User: What surface does this 92-residue minibinder cover on the YozE SAM-like domain-containing protein from Listeria weihenstephanensis?

Target: MFQFVLEFLTAFIDVAPFGDSKEKRAKRMVVKLSKESWFASYYDQPAYKTVLYHDKTMRDKLSSYKFVNNLYQKENCRRDFLAYWDEIASH

Starting binder: PLTPEEREAARNARLDELFDALVSSPSGEDPELAISQFKEIVDIVKTQPMTPKKRAEVIEMMKDIVDAYADQDEDGQALAAEFAAELEEVLN

Folding the sequences together gives this model.
Amino acid sequence: MFQFVLEFLTAFIDVAPFGDSKEKRAKRMVVKLSKESWFASYYDQPAYKTVLYHDKTMRDKLSSYKFVNNLYQKENCRRDFLAYWDEIASH
Amino acid sequence: PLTPEEREAARNARLDELFDALVSSPSGEDPELAISQFKEIVDIVKTQPMTPKKRAEVIEMMKDIVDAYADQDEDGQALAAEFAAELEEVLN
């Protein structure tokens, strides 16, 4: 009983807007990155857009200033990011 | 005159602009602008009212920026050192 209630509260917390600034930040970063052609070419595909918003790992990455700065500065980071995006969008 | 809510929204919008600019700035292209932008964040934290929760969130974002630049090339690392020095003003 207590374990179930705790898991329910934990799941609710995971869905609730704790870290509201992080989700807002991730949305701002998507808008900013969408000005880059390498990002836009993926984002404009519905399957890629859909998984971007539903994947927790993508949201965590895009809410990190360090990660997003790396996407701007380092080609290998962009390549790895796109490979991950391809992986989650393909199935 | 702005209401307290309007002042808070303007503060948050300006903070968002400053952090977003620092995230996408090319390393070494305009280090004086980057330092000025970081100093403005420090000034906002020092002088404008905010809750302890919001203050802690802004300080964590400032630390994230320092870490991001510390992980770059020599020009970025020099900026990270400048930013870290400025950040000390709000850690005490």

Expert: A mostly helical patch, rich in positive charge. Binder helix 1 lies against target R28, M29 and K32, helix 3 reaches target R25, K66 and K74, and both meet target Y65 and N69. All structures and binding outcomes here are computed, not measured. Each step makes substitutions in the best binder so far, called the reference.

User: Binder D20 forms a salt bridge with target R28 and touches M29 and K32. What is the expected effect of D20E?

Expert: Essentially none is expected, so D20 stays. Glutamate keeps the charge and the same partners, though two contacts disappear elsewhere.

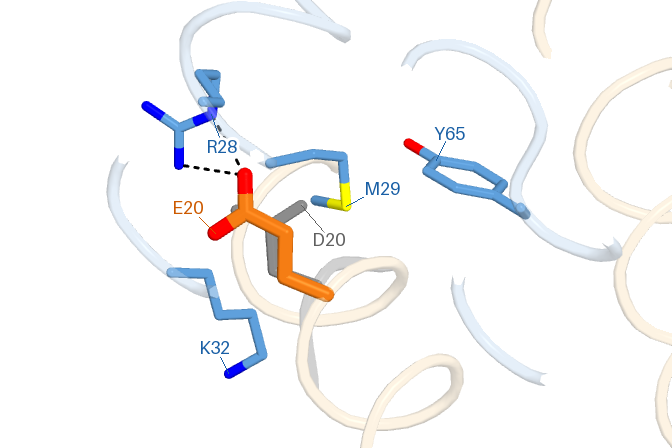
D20E near target R28, M29, K32 and Y65, with the old side chain gray, the new orange and target residues blue. Each close-up shows one of several predicted models, with close polar atoms joined by dashes; the text follows the consensus of the predictions, so the two can differ.

User: Binder V23 rests against target Y65, V68 and N69, while binder loop residue S27 grazes target Q73. Is V23I with S27D predicted to be tighter or looser?

Expert: Looser, by prediction, with no reliable bound arrangement. Either the added bulk or the new charge could be responsible.

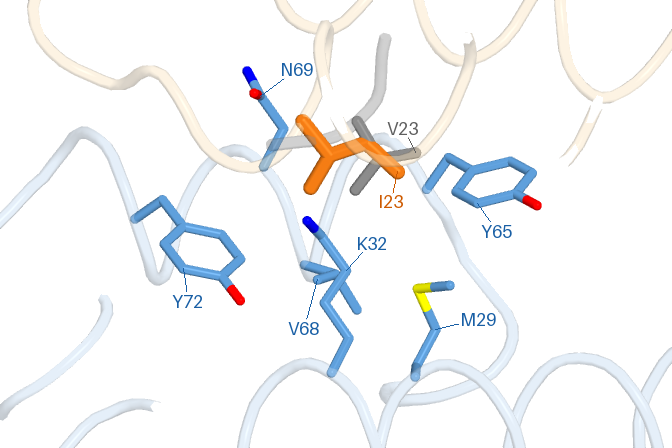
V23I among target Y65, V68, N69 and Y72.

User: M61, in binder helix 3, lies against target R25 and Y65. Which way does computed affinity move with M61Q?

Expert: Upward in the prediction, and M61Q joins the reference. Glutamine keeps both contacts and adds a hydrogen bond to target Y65, which probably explains the gain.

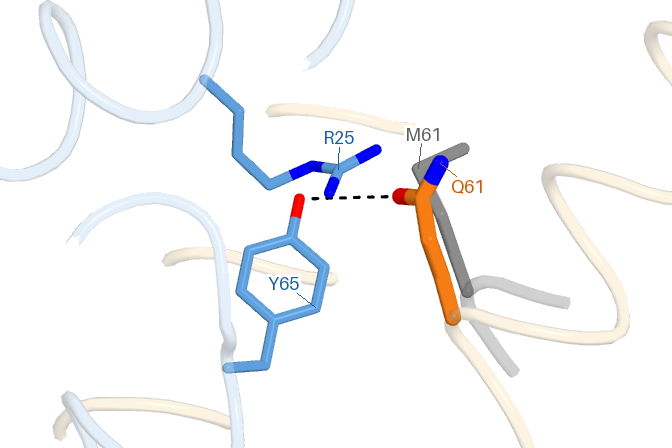
M61Q beside target R25 and Y65.

User: Binder loop residue P26 just brushes target Q73. Is P26I an improvement?

Expert: No, it is a large predicted setback, without a dependable docking. So faint a contact doesn't explain this; isoleucine may suit the loop poorly.

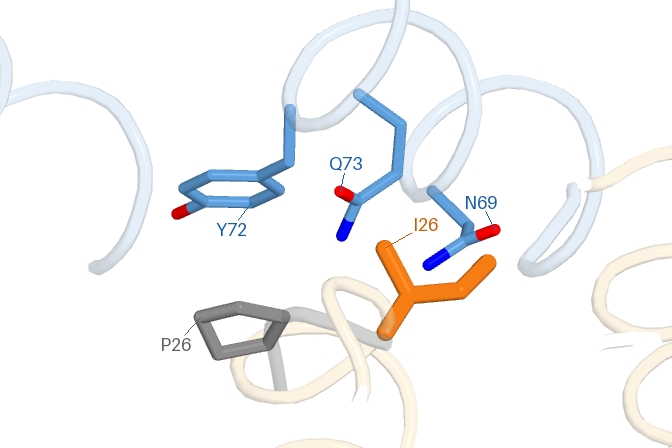
P26I overlaid on the earlier pose, near target N69, Y72 and Q73.

User: Binder F19 touches target Y65, and binder D67 now touches target K66. Is F19Y with D67I expected to bind less well than the reference?

Expert: Yes, much weaker binding is predicted, and the placement is uncertain. The added hydroxyl or the loss of an acid beside lysine could be at fault.

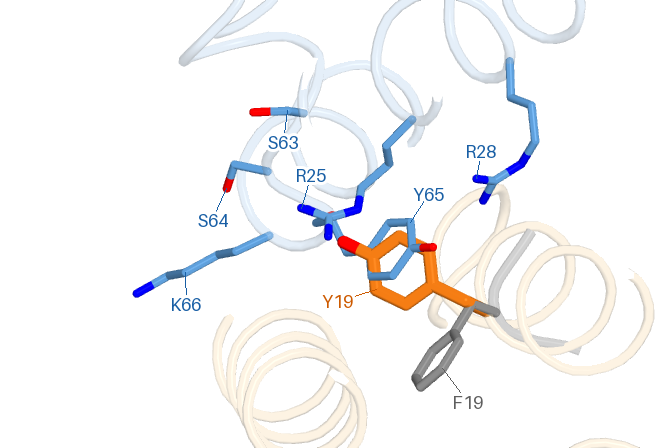
F19Y overlaid on the earlier pose, near target R25, R28 and Y65.

User: Binder S24 hydrogen-bonds to target K32 and touches Y72. Does S24M leave modelled affinity intact?

Expert: Yes, predicted affinity is intact, and the reference stands. Methionine loses the hydrogen bond but touches both partners, so packing may compensate.

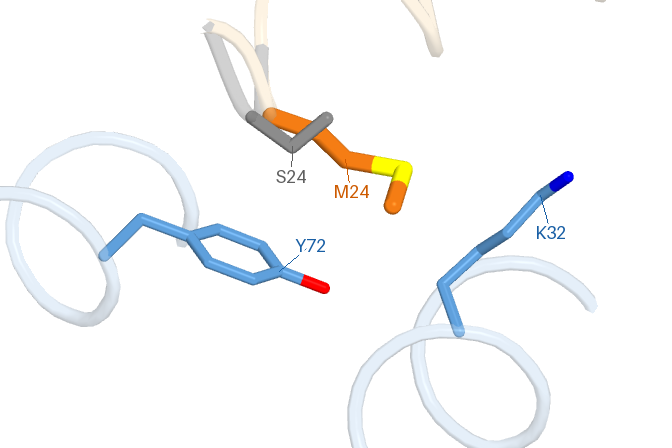
S24M beside target K32 and Y72.

User: What should F19W with P26S do, changing the binder's ring against target Y65 and its proline near target Q73?

Expert: Little effect is expected, and neither is kept. Tryptophan still meets Y65, serine has no lasting contact, and nearby hydrogen bonds rearrange. Proline itself therefore seems dispensable.

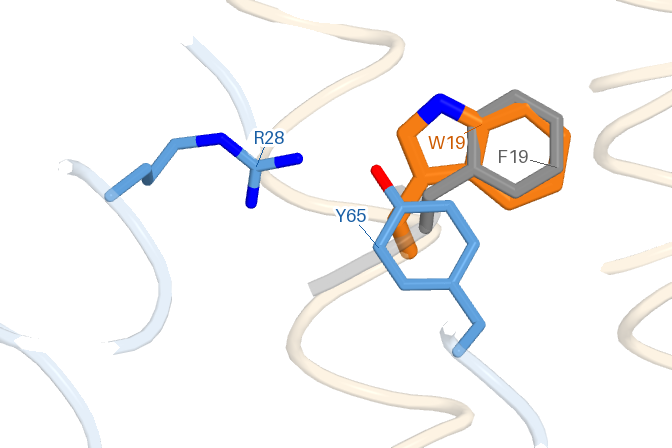
F19W beside target R28 and Y65.

User: Binder D20 pairs with target R28, and binder D67 touches target K66. Is D20G with D67R predicted to be tighter or looser?

Expert: Far looser as modelled, with no convincing complex. Glycine removes a salt-bridging group and may loosen the helix, while arginine puts positive charge beside lysine. Their shares can't be separated.

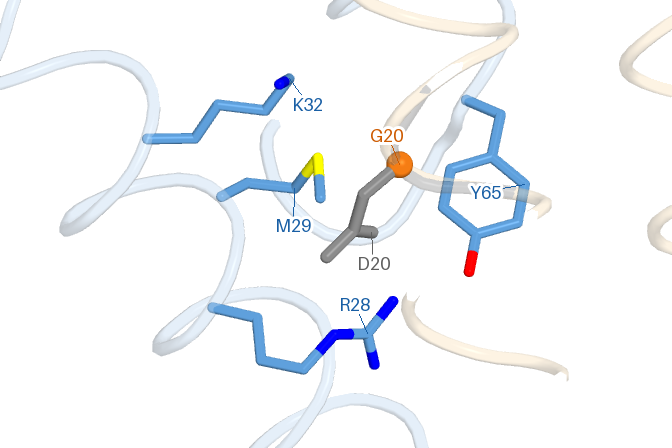
D20G overlaid on the earlier pose, near target R28, M29 and K32.

User: A68, in binder helix 3, sits against target K66 and N69. Where does computed affinity go with A68K?

Expert: Sharply downward in the prediction, and the binder finds no clear position. A long, positive side chain probably crowds this spot and repels target K66.

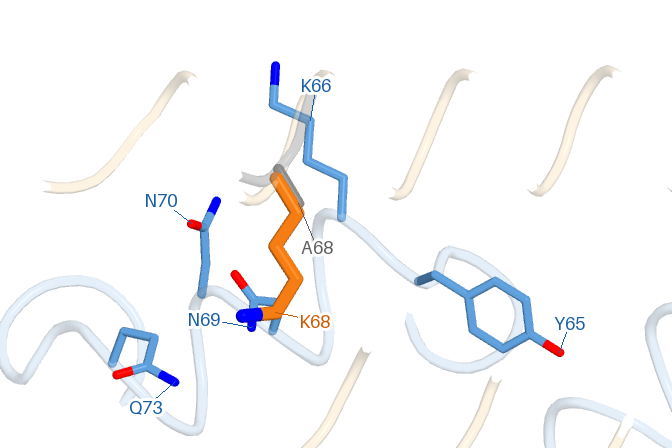
A68K overlaid on the earlier pose, near target K66, N69 and N70.

User: In the reference, binder D64 leans on target K66. Does D64Y improve predicted binding?

Expert: No, computed binding is far worse, with no trustworthy pose. Losing a compact acid beside that lysine is a plausible cause.

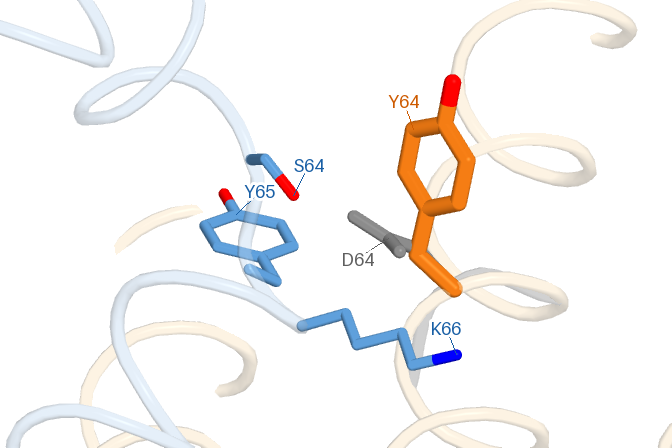
D64Y overlaid on the earlier pose, near target S64, Y65 and K66.

User: D16, in binder helix 1, forms a salt bridge with target R28. Is D16K expected to bind better or worse than the reference?

Expert: Far weaker binding is predicted, and no reliable complex emerges. Reversing the charge likely turns attraction into repulsion.

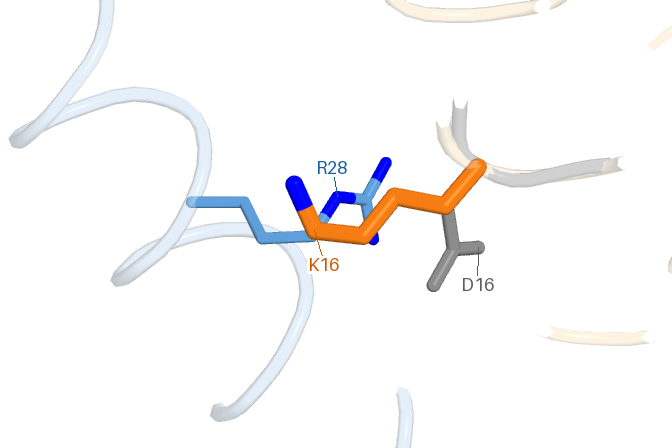
D16K overlaid on the earlier pose, beside target R28.

User: Does modelled affinity survive D16W with D67F, which replaces the acids touching target R28 and K66?

Expert: No, predicted affinity drops steeply, and the docking is doubtful. Trading two acids for bulky rings probably suits this positive surface poorly, though neither substitution is isolated.

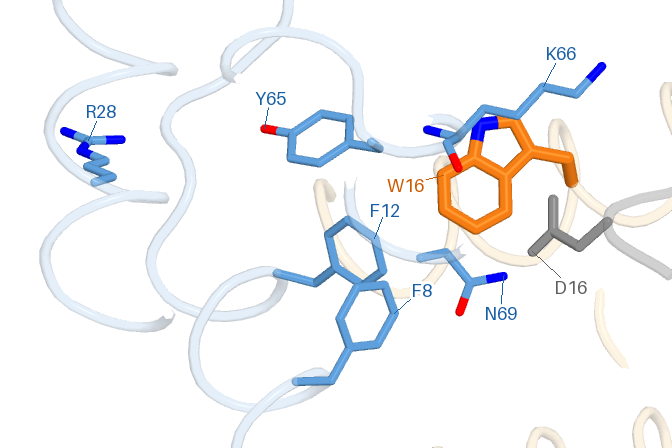
D16W with target F8, F12, R28 and Y65.

User: What is expected from D16T alone, at that same bridge to target R28?

Expert: It is expected to diminish binding. Threonine hardly reaches R28, and binder D71 shifts its salt bridge from target K74 to K66. Every replacement tried for binder D16 loses ground, suggesting its charge matters.

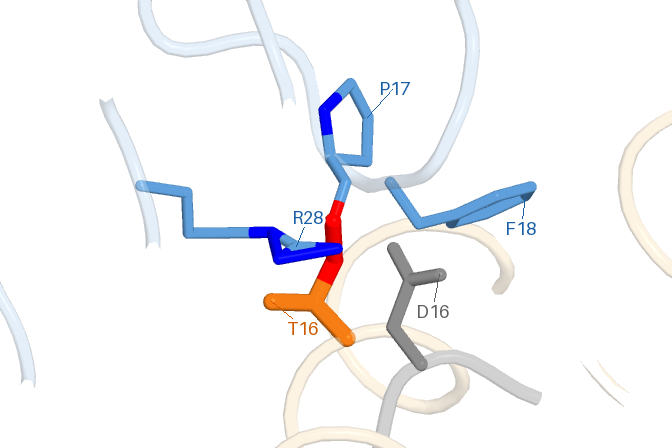
D16T with target P17, F18 and R28.

User: Binder V23 touches target Y65, V68, N69 and now Y72, while binder S27 skims target Q73. Is V23I with S27N expected to be tighter or looser?

Expert: Much looser, by prediction. Isoleucine gains target M29 but stops packing against N69 and Y72, while asparagine still only skims Q73. Both losing pairs share V23I, which makes it the suspect, although it is not tested alone.

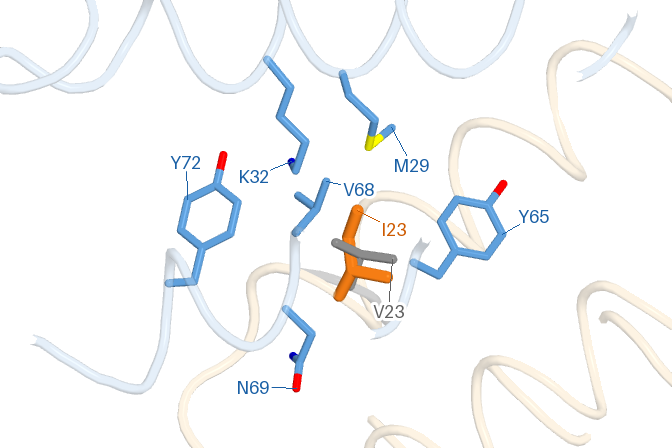
V23I among target M29, Y65, V68, N69 and Y72.

User: Back at binder D64, against target K66, which way does D64T move predicted affinity?

Expert: Steeply downward as computed, without a settled pose. Small threonine fails as large tyrosine does, pointing to the missing carboxylate more than to size.

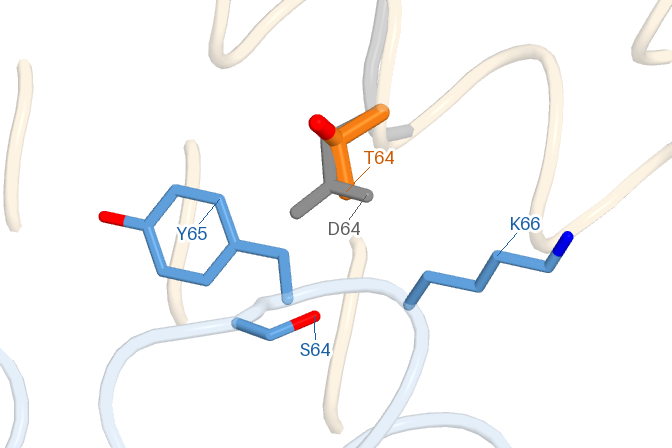
D64T overlaid on the earlier pose, near target S64, Y65 and K66.

User: In binder helix 3, E57 grazes target S21 and I65 touches target Y65. Is E57D with I65M an improvement?

Expert: Yes, a large predicted improvement, and both enter the reference. Binder D57 hydrogen-bonds to target S21 and forms a salt bridge with target R25, which also pairs with binder E60. Methionine keeps the contact with target Y65. The new polar network is a plausible reason, but methionine's flexibility may help too, so neither gets sole credit.

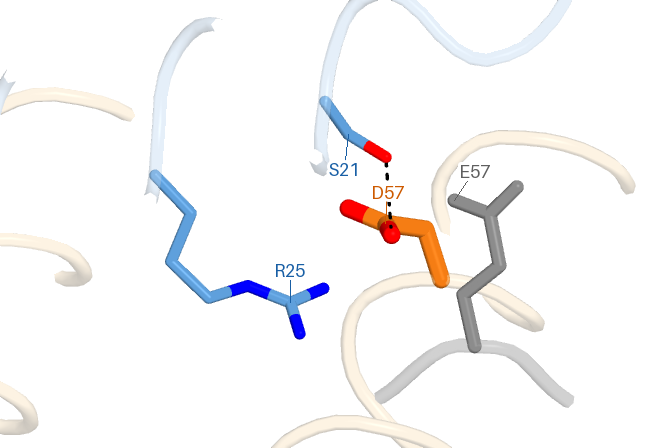
E57D beside target S21 and R25.

User: With binder E60 now bridging to target R25, how is E60Q expected to compare with the reference?

Expert: It is predicted to bind less well. Glutamine holds no stable target contact, and binder D20 and D64 lose contacts too. Since its size is similar, the lost charge is the likely cause.

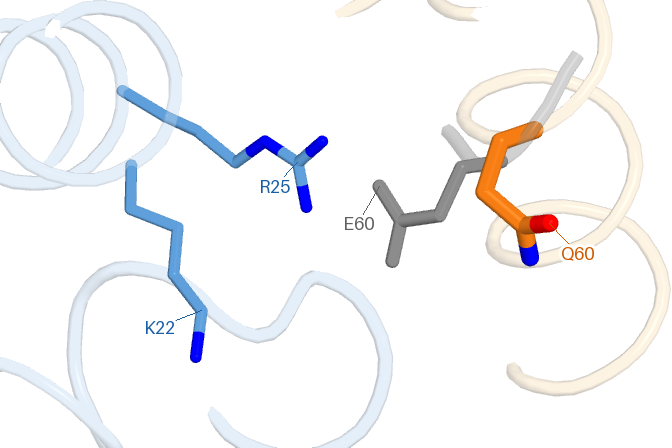
E60Q near target K22 and R25.

User: Binder S25 has a backbone hydrogen bond with target Q73, and binder D67 now only brushes target K66. Does S25A with D67N preserve predicted affinity?

Expert: Yes, modelled affinity holds, and the reference is unchanged. Alanine keeps the backbone bond and asparagine still brushes K66, so neither the hydroxyl nor this charge seems necessary.

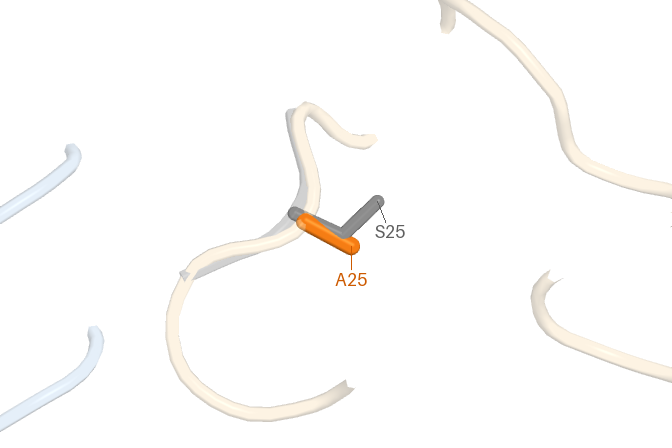
S25A, with no target residue close enough to draw.

User: K54, in binder helix 3, has no persistent target contact. What is the expected effect of K54Y?

Expert: No appreciable effect is expected, and it isn't kept. Tyrosine makes no lasting contact either. The bridge from binder E60 to target R25 disappears without evident cost, a caution against explaining E60Q by that bridge alone.

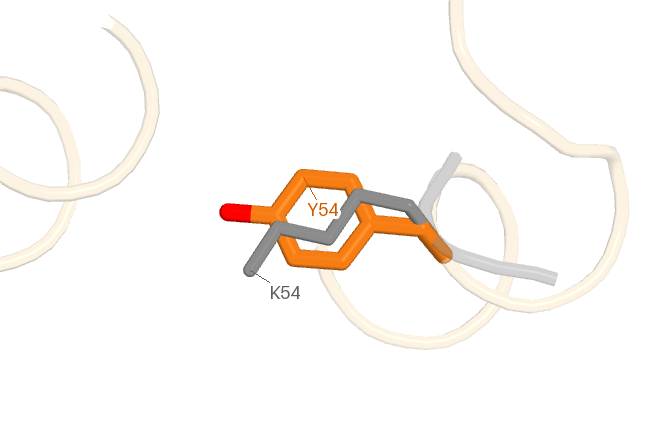
K54Y, with no target residue near enough to show.

User: Which design comes out best, and what does this target want?

Expert: The best carries E57D, M61Q and I65M, and is predicted to bind far better than the start.

Final binder: PLTPEEREAARNARLDELFDALVSSPSGEDPELAISQFKEIVDIVKTQPMTPKKRADVIEQMKDMVDAYADQDEDGQALAAEFAAELEEVLN

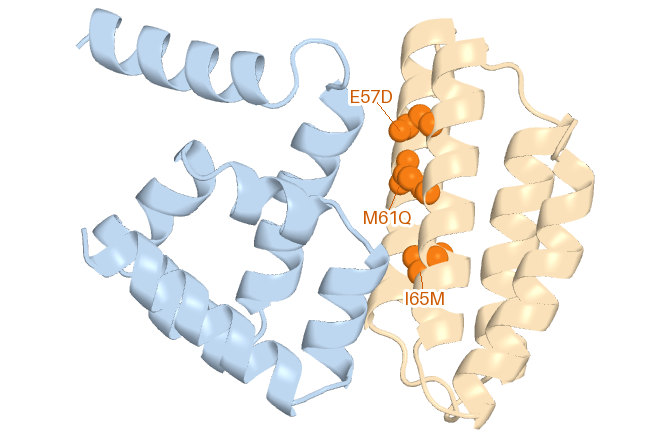
The final complex, with the target pale blue, the binder pale orange and side chains changed from the start as orange spheres.

The predictions favor acids facing the target's positive residues: binder D16 and D20 at target R28, binder D57 and E60 at target R25, and binder D71 at target K74. Glutamate also serves at binder position 20. Aspartate is favored at binder position 64, where it ends up hydrogen-bonding to the backbone of target Y65 and K66.

Around target Y65, they favor a binder with an aromatic ring at 19, valine at 23, hydrogen-bonding glutamine at 61 and small alanine nearby at 68. Methionine at 65 is supported only alongside D57. Binder positions 24, 25 and 54 tolerate the substitutions tried, and 67 accepts asparagine.

They disfavor removing the binder's acids at 16, 60 or 64, placing lysine at 16 or 68, and introducing isoleucine at 26 or, less certainly, at 23.